# Editing an antibody Fv against ribosomal protein S16

The binder, an antibody Fv, covers a largely helical surface of 30S ribosomal protein S16 from Fokinia, where basic and nonpolar side chains mingle beside strands and loops. All structures and binding effects described here are computed, and none has been measured.

Target: MSLKIRLARTRGKPFRIVAADVRAPRDGKFKYNLGYYNPVLNCEPSDKFKIDLEKAEFLISQGAQVSKRVAKLMSLCTEKNIIKR

Starting design: VH: DVQLQESGPSLVKPSQTLSLTCSVTGDSVRGYFWSWIRKFPGNRLEYMGYVFLNGNTDYNPSLKSRISITRDTSKNQYYLDLNSVTTEDTATYYCANTLRGYWGQGTLVTVSA VL: DIVLTQSPATLSVTPGNSVSLSCRASQSVEAFLHWYQQKSHESPRLLIKAASILMSGIPSRFSGSGSGTDFTLSINSVETEDFGMYFCQQLFSDSETFGGGTKLEIK

Predicted complex (target, then binder):
């Protein structure tokens, strides 16, 4: 029941930002889709990544781990990078 | 607004330990990346290390045996200890959250006999 | 370590002209690159985060571009307050690094 917030890549798509069981395979099932990150697109800064910051922070407060790469994206967030639900 | 302020001695003798405190307001040192950076005479900036979620740290390999970064979440402070200093450690020391662009004002530390 | 090479080391410019400052990384840092301005006796001031995101309060004459290994800071119509040192910083690896800086000075 331990979750980790990490990047997940699928063929032909940008990285997803997901929360998944820490024991799950890197290509395995995830519990939450928290957003996306596209490191290679030359686009508006707000379009390079989006993250459900409130959900991510809530999961961390409940004991979820977070990868360094996702923690860096969370630190870089502006209003335009935040998914509002 | 987030503010960072360094405090500690401005003069340290060779072979002693340089100890600095960063006091943070407007954000919690419990989260993310909280770094120490120094600027040498001649305008060269050097990353020293950070403390991250759950107290994990990362240190510049060139300092690995001499550096310790710790935090006190109840005081919302984090600390630098640099052991066995020499005159080459004379620099302006900054605490910073570099991913978010928050910097302290800097404190000059001179290592001299 | 990822080495950041800034060029030129010094750039002399007449106010009103535009300039571009280069930062090249020894390996890809994706978009994890910051641009700073630092004037004498001041802390670094973050101008551009994540290669291209202009920080609040920074004049729109500043812009950043690039990804991977080649990055550019552009200043359109330089003003007298823009003179000083400019640094790039990569935040991709755990051992972050800074460039050697470019001094922007009046011609």
């Amino acid at each position: 029941m331990s979750l980790k917030i990490r990047l997940a890549r699928t063929r032909g798509k940008p990285f997803r930002i997901v929360a998944a069981d820490v024991r799950a395979p890197r290509d395995g099932k995830f519990k939450y889709n928290l957003g996306y990150y596209n490191p290679v697109l030359n686009c508006e800064p707000s379009d390079k990544f989006k993250i459900d910051l409130e959900k991510a922070e809530f999961l961390i407060s409940q004991g979820a781990q977070v990868s360094k790469r996702v923690a860096k994206l969370m630190s870089l967030c502006t209003e335009k990078n935040i998914i509002k639900r | 607004d987030v503010q960072l302020q360094e405090s500690g001695p401005s003069l340290v003798k060779p072979s002693q330990t340089l100890s600095l405190t960063c006091s943070v307001t407007g954000d919690s040192v419990r989260g993310y990346f909280w770094s120490w950076i120094r600027k040498f005479p001649g305008n060269r900036l050097e990353y020293m290390g950070y403390v991250f979620l759950n107290g994990n740290t990362d240190y510049n390999p060139s300092l690995k045996s001499r550096i310790s970064i710790t935090r006190d979440t109840s005081k919302n402070q984090y600390y630098l200890d640099l052991n066995s200093v020499t005159t080459e450690d004379t620099a302006t020391y900054y605490c910073a959250n570099t991913l978010r662009g928050y910097w302290g004002q800097g404190t000059l530390v001179t290592v001299s006999a | 370590d990822i080495v950041l090479t800034q060029s030129p080391a010094t750039l002399s410019v007449t106010p009103g002209n535009s300039v571009s400052l280069s930062c090249r990384a020894s390996q890809s840092v994706e978009a994890f690159l910051h641009w700073y301005q630092q004037k004498s006796h001041e802390s670094p001031r973050l101008l551009i985060k994540a290669a291209s995101i202009l920080m609040s309060g920074i004049p729109s004459r500043f812009s950043g571009s690039g990804s991977g290994t080649d990055f550019t800071l552009s200043i359109n119509s330089v003003e007298t307050e823009d003179f000083g040192m400019y640094f790039c910083q990569q935040l991709f690896s755990d051992s972050e690094t800074f460039g050697g800086g470019t001094k922007l000075e009046i011609k």

Numbering runs sequentially along each chain. H: and L: mark the binder's heavy and light chains, and unprefixed residues belong to the target. Each variant is built on the running best and compared with it.

## H: R to Y at position 100; L: A to K at position 50

H:R100, in CDR-H3, rests against S75, while L:A50 grazes L76. The edits bring a large predicted loss, with no reliable pose. Removing the arginine or adding a lysine near a basic surface could be responsible.

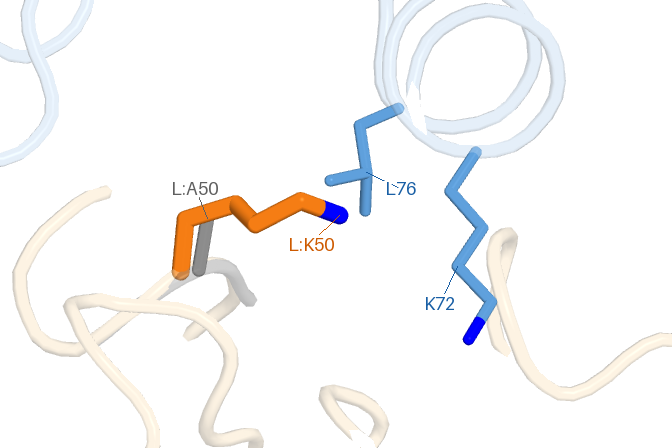
L: A to K at position 50, laid onto the earlier pose near K72 and L76, with the old side chain gray, the new orange and the target blue. Here and below, any dashes link polar atoms that lie close in one sampled model; some don't hold up in repeat predictions, and the text doesn't count them.

## H: R to K at position 100; L: S to K at position 52

H:R100 contacts S75, and L:S52 brushes P45. The modelled interface deteriorates sharply, leaving the pose uncertain. Keeping the charge at H:100 is not enough here, although both variants so far also add a light-chain lysine.

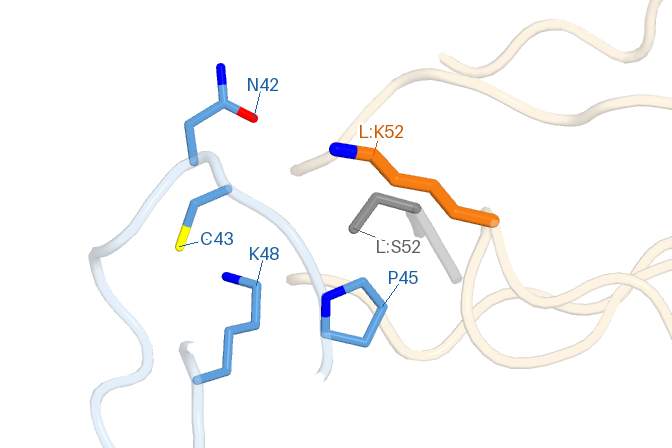
L: S to K at position 52, near N42, C43, P45 and K48.

## H: L to Y at position 53; H: D to N at position 58

In CDR-H2, H:L53 just reaches V66, and H:D58 has no lasting contact. The result is a predicted gain, and both edits enter the running best. H:Y53 packs against V66 and hydrogen-bonds to its backbone, while H:N58 stays clear. Tyrosine plausibly suits a loop with an available backbone partner, though its effect is not isolated.

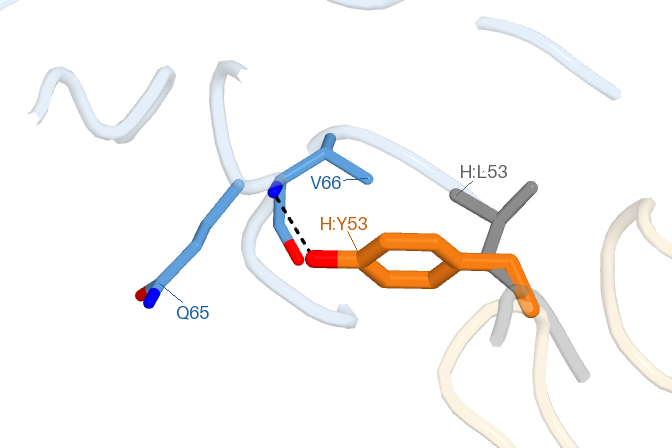
H: L to Y at position 53, near Q65 and V66.

## H: F to P at position 33; H: Y to R at position 53

H:F33 lies against K68, A71 and K72, and H:Y53 holds V66. This pair is predicted to be very harmful, and no dependable pose emerges. Two contacting rings disappear, and proline may also distort CDR-H1.

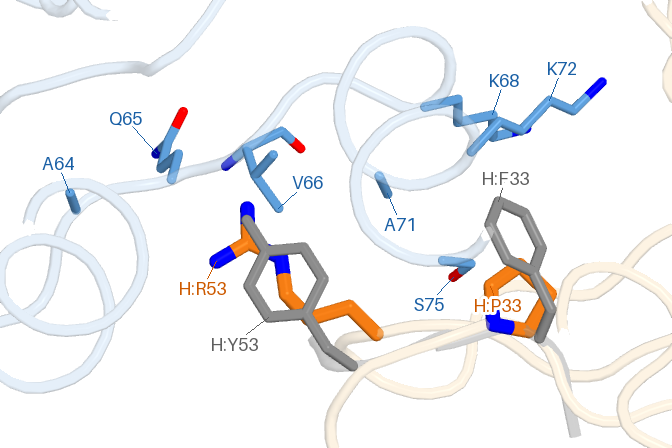
H: F to P at position 33 and H: Y to R at position 53, near V66, K68, A71 and K72.

## H: F to W at position 33; H: F to L at position 52

Both phenylalanines touch K68 and A71, and H:F33 also meets K72. The modelled interface deteriorates. H:W33 loses K72, H:L52 loses A71, and the pose shifts, breaking the hydrogen bond from H:Y53 to V66. Shape seems to matter here as well as hydrophobicity.

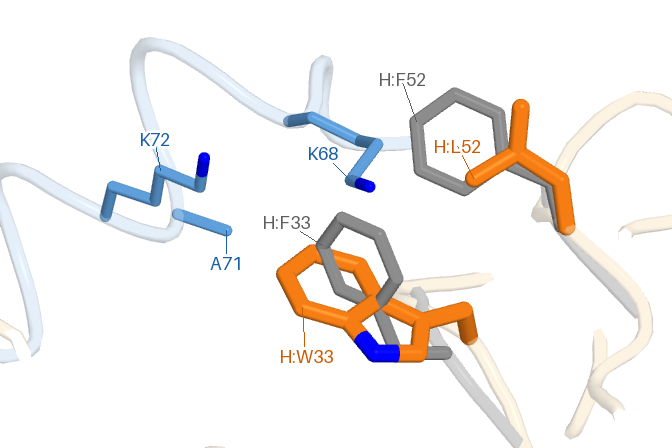
H: F to W at position 33 and H: F to L at position 52, near K68, A71 and K72, with the old binder laid onto the new pose.

## H: Y to F at position 32

H:Y32, in CDR-H1, sits against V66 and A71. Removing its hydroxyl is predicted to be helpful, and the edit is carried forward. H:F32 keeps both contacts and adds M74, although H:Y50 loses a hydrogen bond to K68. This nonpolar patch probably prefers a ring without a polar tip.

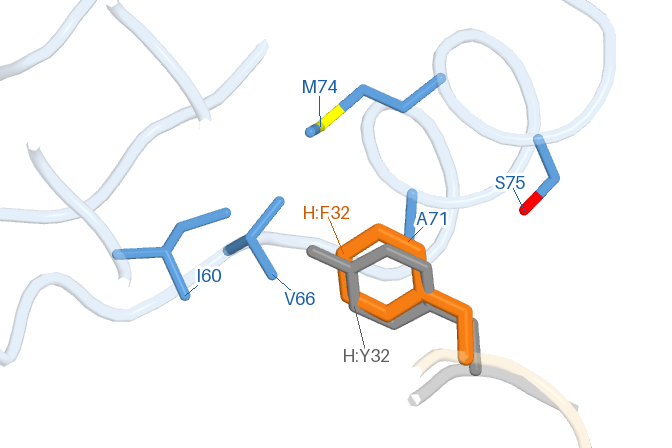
H: Y to F at position 32, near V66, A71 and M74.

## L: E to I at position 30; L: L to K at position 91

L:E30 hydrogen-bonds to Y37, touches P39 and forms a salt bridge with R69. The backbone of L:L91 hydrogen-bonds to K72. A large predicted loss follows, without a trustworthy pose. Isoleucine cannot make the glutamate's polar contacts, and the new lysine may repel K72.

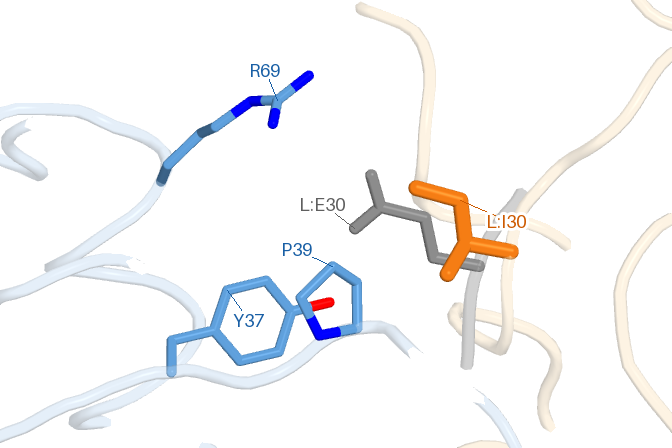
L: E to I at position 30, laid onto the earlier pose near Y37, P39 and R69.

## L: S to T at position 52

L:S52, in CDR-L2, skims P45. The edit is predicted to be harmless but offers no advantage, so serine stays. Threonine touches P45 just as lightly, suggesting spare room at this edge.

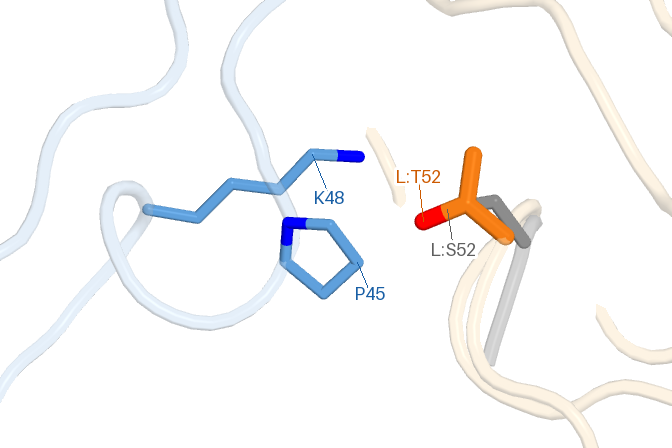
L: S to T at position 52, near P45 and K48.

## L: A to F at position 31; L: L to F at position 33

In CDR-L1, L:A31 contacts K48, while L:L33 makes no steady contact. The modelled interface improves, and the running best takes both edits. L:F31 reaches Y37, K48, F49 and L73, and new backbone hydrogen bonds form from L:F92 to R69 and from L:S93 to K72. The L:E30 salt bridge is lost. Filling a largely nonpolar site is the likely benefit, but L:F33, still off the target, could help indirectly.

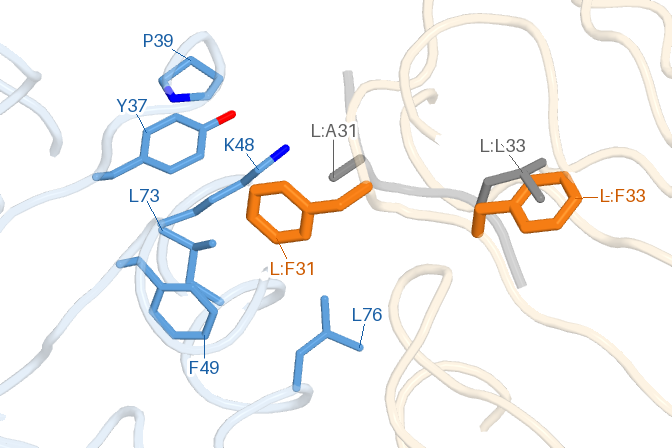
L: A to F at position 31 and L: L to F at position 33, near Y37, K48, F49 and L73.

## H: F to A at position 32; L: F to D at position 31

H:F32 covers V66, A71 and M74, and L:F31 covers Y37, K48, F49 and L73. Replacing them gives a predicted loss. H:A32 only grazes A71 and S75, while L:D31 retains just K48, now with a salt bridge. One ion pair apparently cannot repay the packing of two rings.

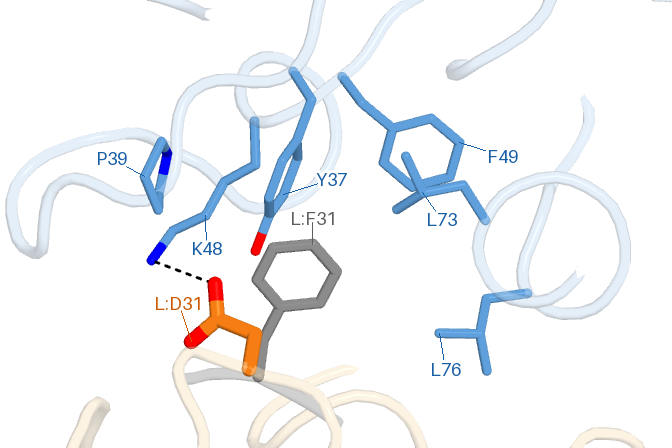
L: F to D at position 31, near Y37, K48, F49 and L73.

## L: I to F at position 53

L:I53 leans on T78. The modelled interface is about as good as before, and isoleucine remains. Phenylalanine also meets only T78, so its extra bulk seems to go unused.

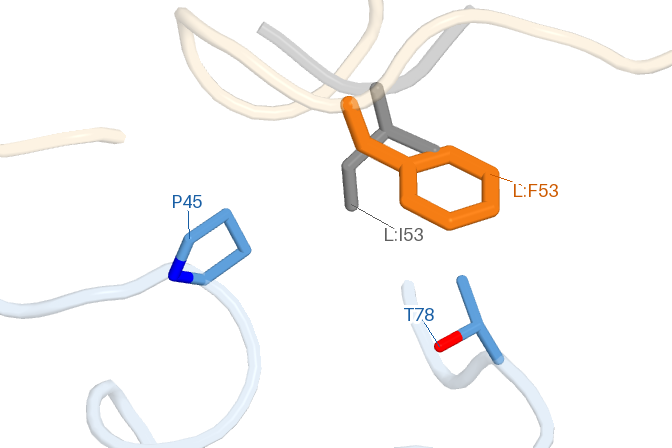
L: I to F at position 53, near P45 and T78.

## L: S to D at position 52

L:S52 now brushes E44 and P45. The edit is predicted to be neutral and is not kept. Aspartate packs against P45 without forming a salt bridge, consistent with a rim that accepts small polar residues.

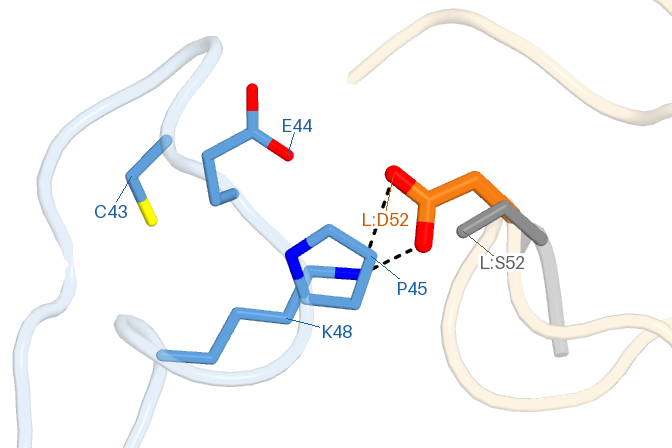
L: S to D at position 52, near E44, P45 and K48.

## H: Y to R at position 50; L: F to Y at position 31

H:Y50 scarcely reaches K68, while L:F31 nestles among Y37, K48, F49 and L73. The modelled interface deteriorates severely, and the pose cannot be trusted. Arginine may repel K68, or the new hydroxyl may sit poorly among nonpolar groups.

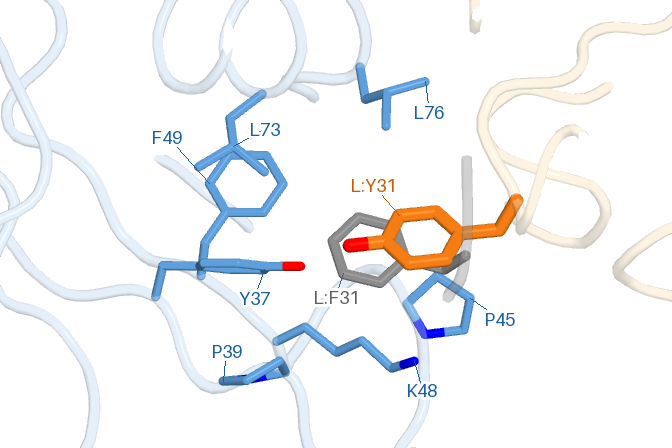
L: F to Y at position 31, near Y37, K48, F49 and L73.

## H: F to M at position 32; L: D to Q at position 94

H:F32 contacts V66, A71 and M74, and L:D94 forms a salt bridge with K68. There is no clear predicted gain or loss, so the running best stands. H:M32 keeps A71 and M74, and L:Q94 hydrogen-bonds to K68. Each seems to preserve enough of the earlier chemistry.

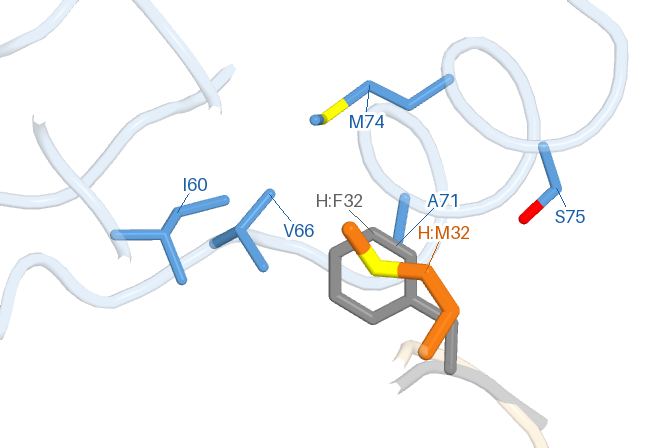
H: F to M at position 32, near V66, A71 and M74.

## H: F to R at position 32; H: Y to L at position 53

H:F32 occupies its nonpolar patch, while H:Y53 packs against Q65 and V66 and bonds to the V66 backbone. The combination is predicted to be harmful. H:R32 finds no steady partner, H:L53 moves to E57 and I60, and the shifted pose pulls H:F52 off K68 and A71. Losing both holds on V66 may let the heavy chain slide.

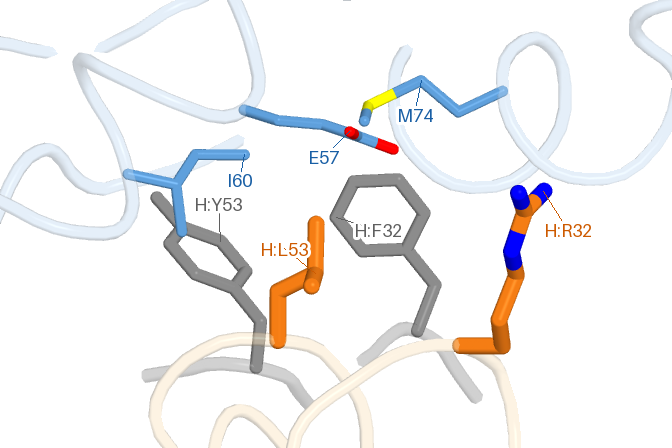
H: F to R at position 32 and H: Y to L at position 53, near E57, I60 and M74, with the old binder laid onto the new pose.

## H: F to K at position 33; L: F to Y at position 92

H:F33 rests on A71 and K72. L:F92 packs against R69 and makes backbone hydrogen bonds to R69 and K72. The predicted loss is large. H:K33 has no lasting contact, and L:Y92 keeps only the K72 bond. Lysine is probably ill suited to this basic helix, though the tyrosine may share responsibility.

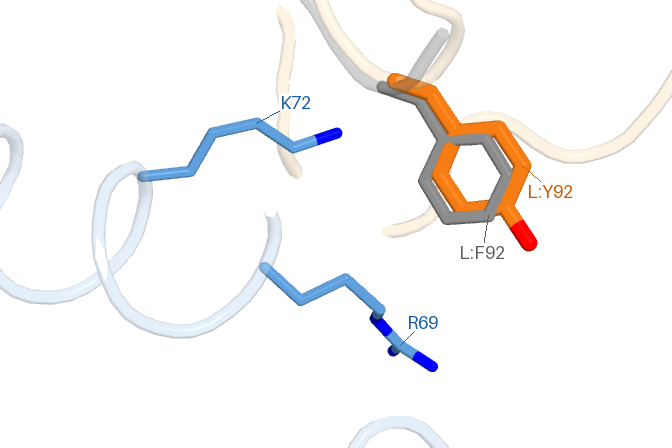
L: F to Y at position 92, near R69 and K72.

## H: Y to Q at position 50

H:Y50 lightly touches K68. Glutamine is predicted to be harmless, without benefit, and is not adopted. It makes no steady contact, suggesting that the tyrosine contributes little directly.

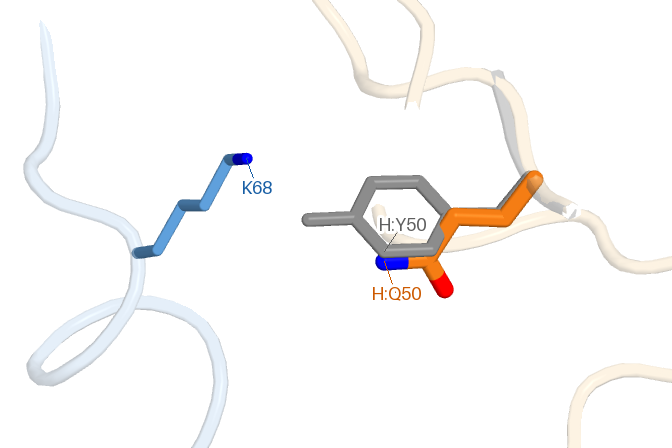
H: Y to Q at position 50, near K68.

## H: Y to W at position 50; L: K to L at position 49

H:Y50 grazes K68, and framework residue L:K49 hydrogen-bonds to the backbones of L76 and C77. The modelled interface holds level, leaving the running best unchanged. H:W50 packs against K68 and L:L49 against L76, so added packing may offset the lost bonds.

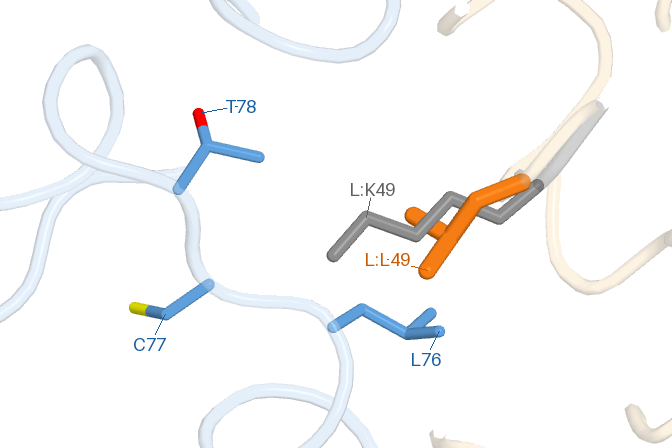
L: K to L at position 49, near L76, C77 and T78.

## The resulting design and the target's preferences

The best design carries H:F32, H:Y53, H:N58, L:F31 and L:F33. It shows a large predicted gain over the start, with a confidently modelled interface.

Final design: VH: DVQLQESGPSLVKPSQTLSLTCSVTGDSVRGFFWSWIRKFPGNRLEYMGYVFYNGNTNYNPSLKSRISITRDTSKNQYYLDLNSVTTEDTATYYCANTLRGYWGQGTLVTVSA VL: DIVLTQSPATLSVTPGNSVSLSCRASQSVEFFFHWYQQKSHESPRLLIKAASILMSGIPSRFSGSGSGTDFTLSINSVETEDFGMYFCQQLFSDSETFGGGTKLEIK

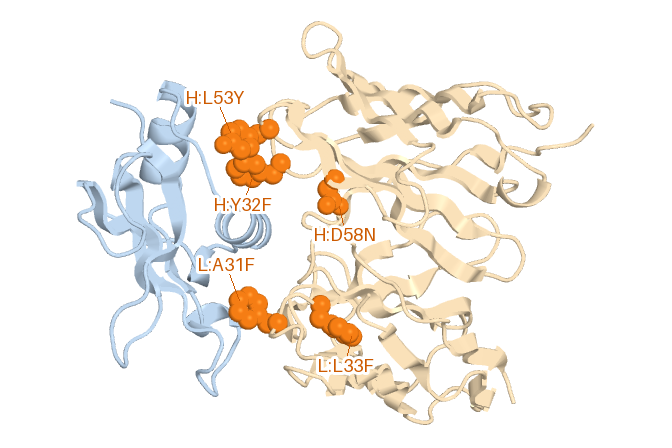
The whole final complex, with the target pale blue, the binder pale orange and side chains that differ from the start as orange spheres.

The predictions favor nonpolar packing on both sides of the helix bearing K68 and K72. H:32 wants a sizeable hydrophobic side chain against V66, A71 and M74, with phenylalanine preferred to tyrosine. L:31 is best served by phenylalanine among Y37, F49 and L73, and H:53 by tyrosine reaching the V66 backbone.

Between these sites, the models favor keeping H:F33, H:F52, H:L99, L:F32 and L:F92 against the helix, along with the CDR-L3 backbone bonds. L:E30 and L:D94 supply polar partners for Y37 and K68, though glutamine appears workable at L:94. H:R100 is prudently retained, while H:50, L:52 and L:53 tolerate some change.

The things to avoid are small or charged replacements for the packing rings and added positive charge. Every variant introducing lysine or arginine gives a predicted loss, although each also carries a second edit.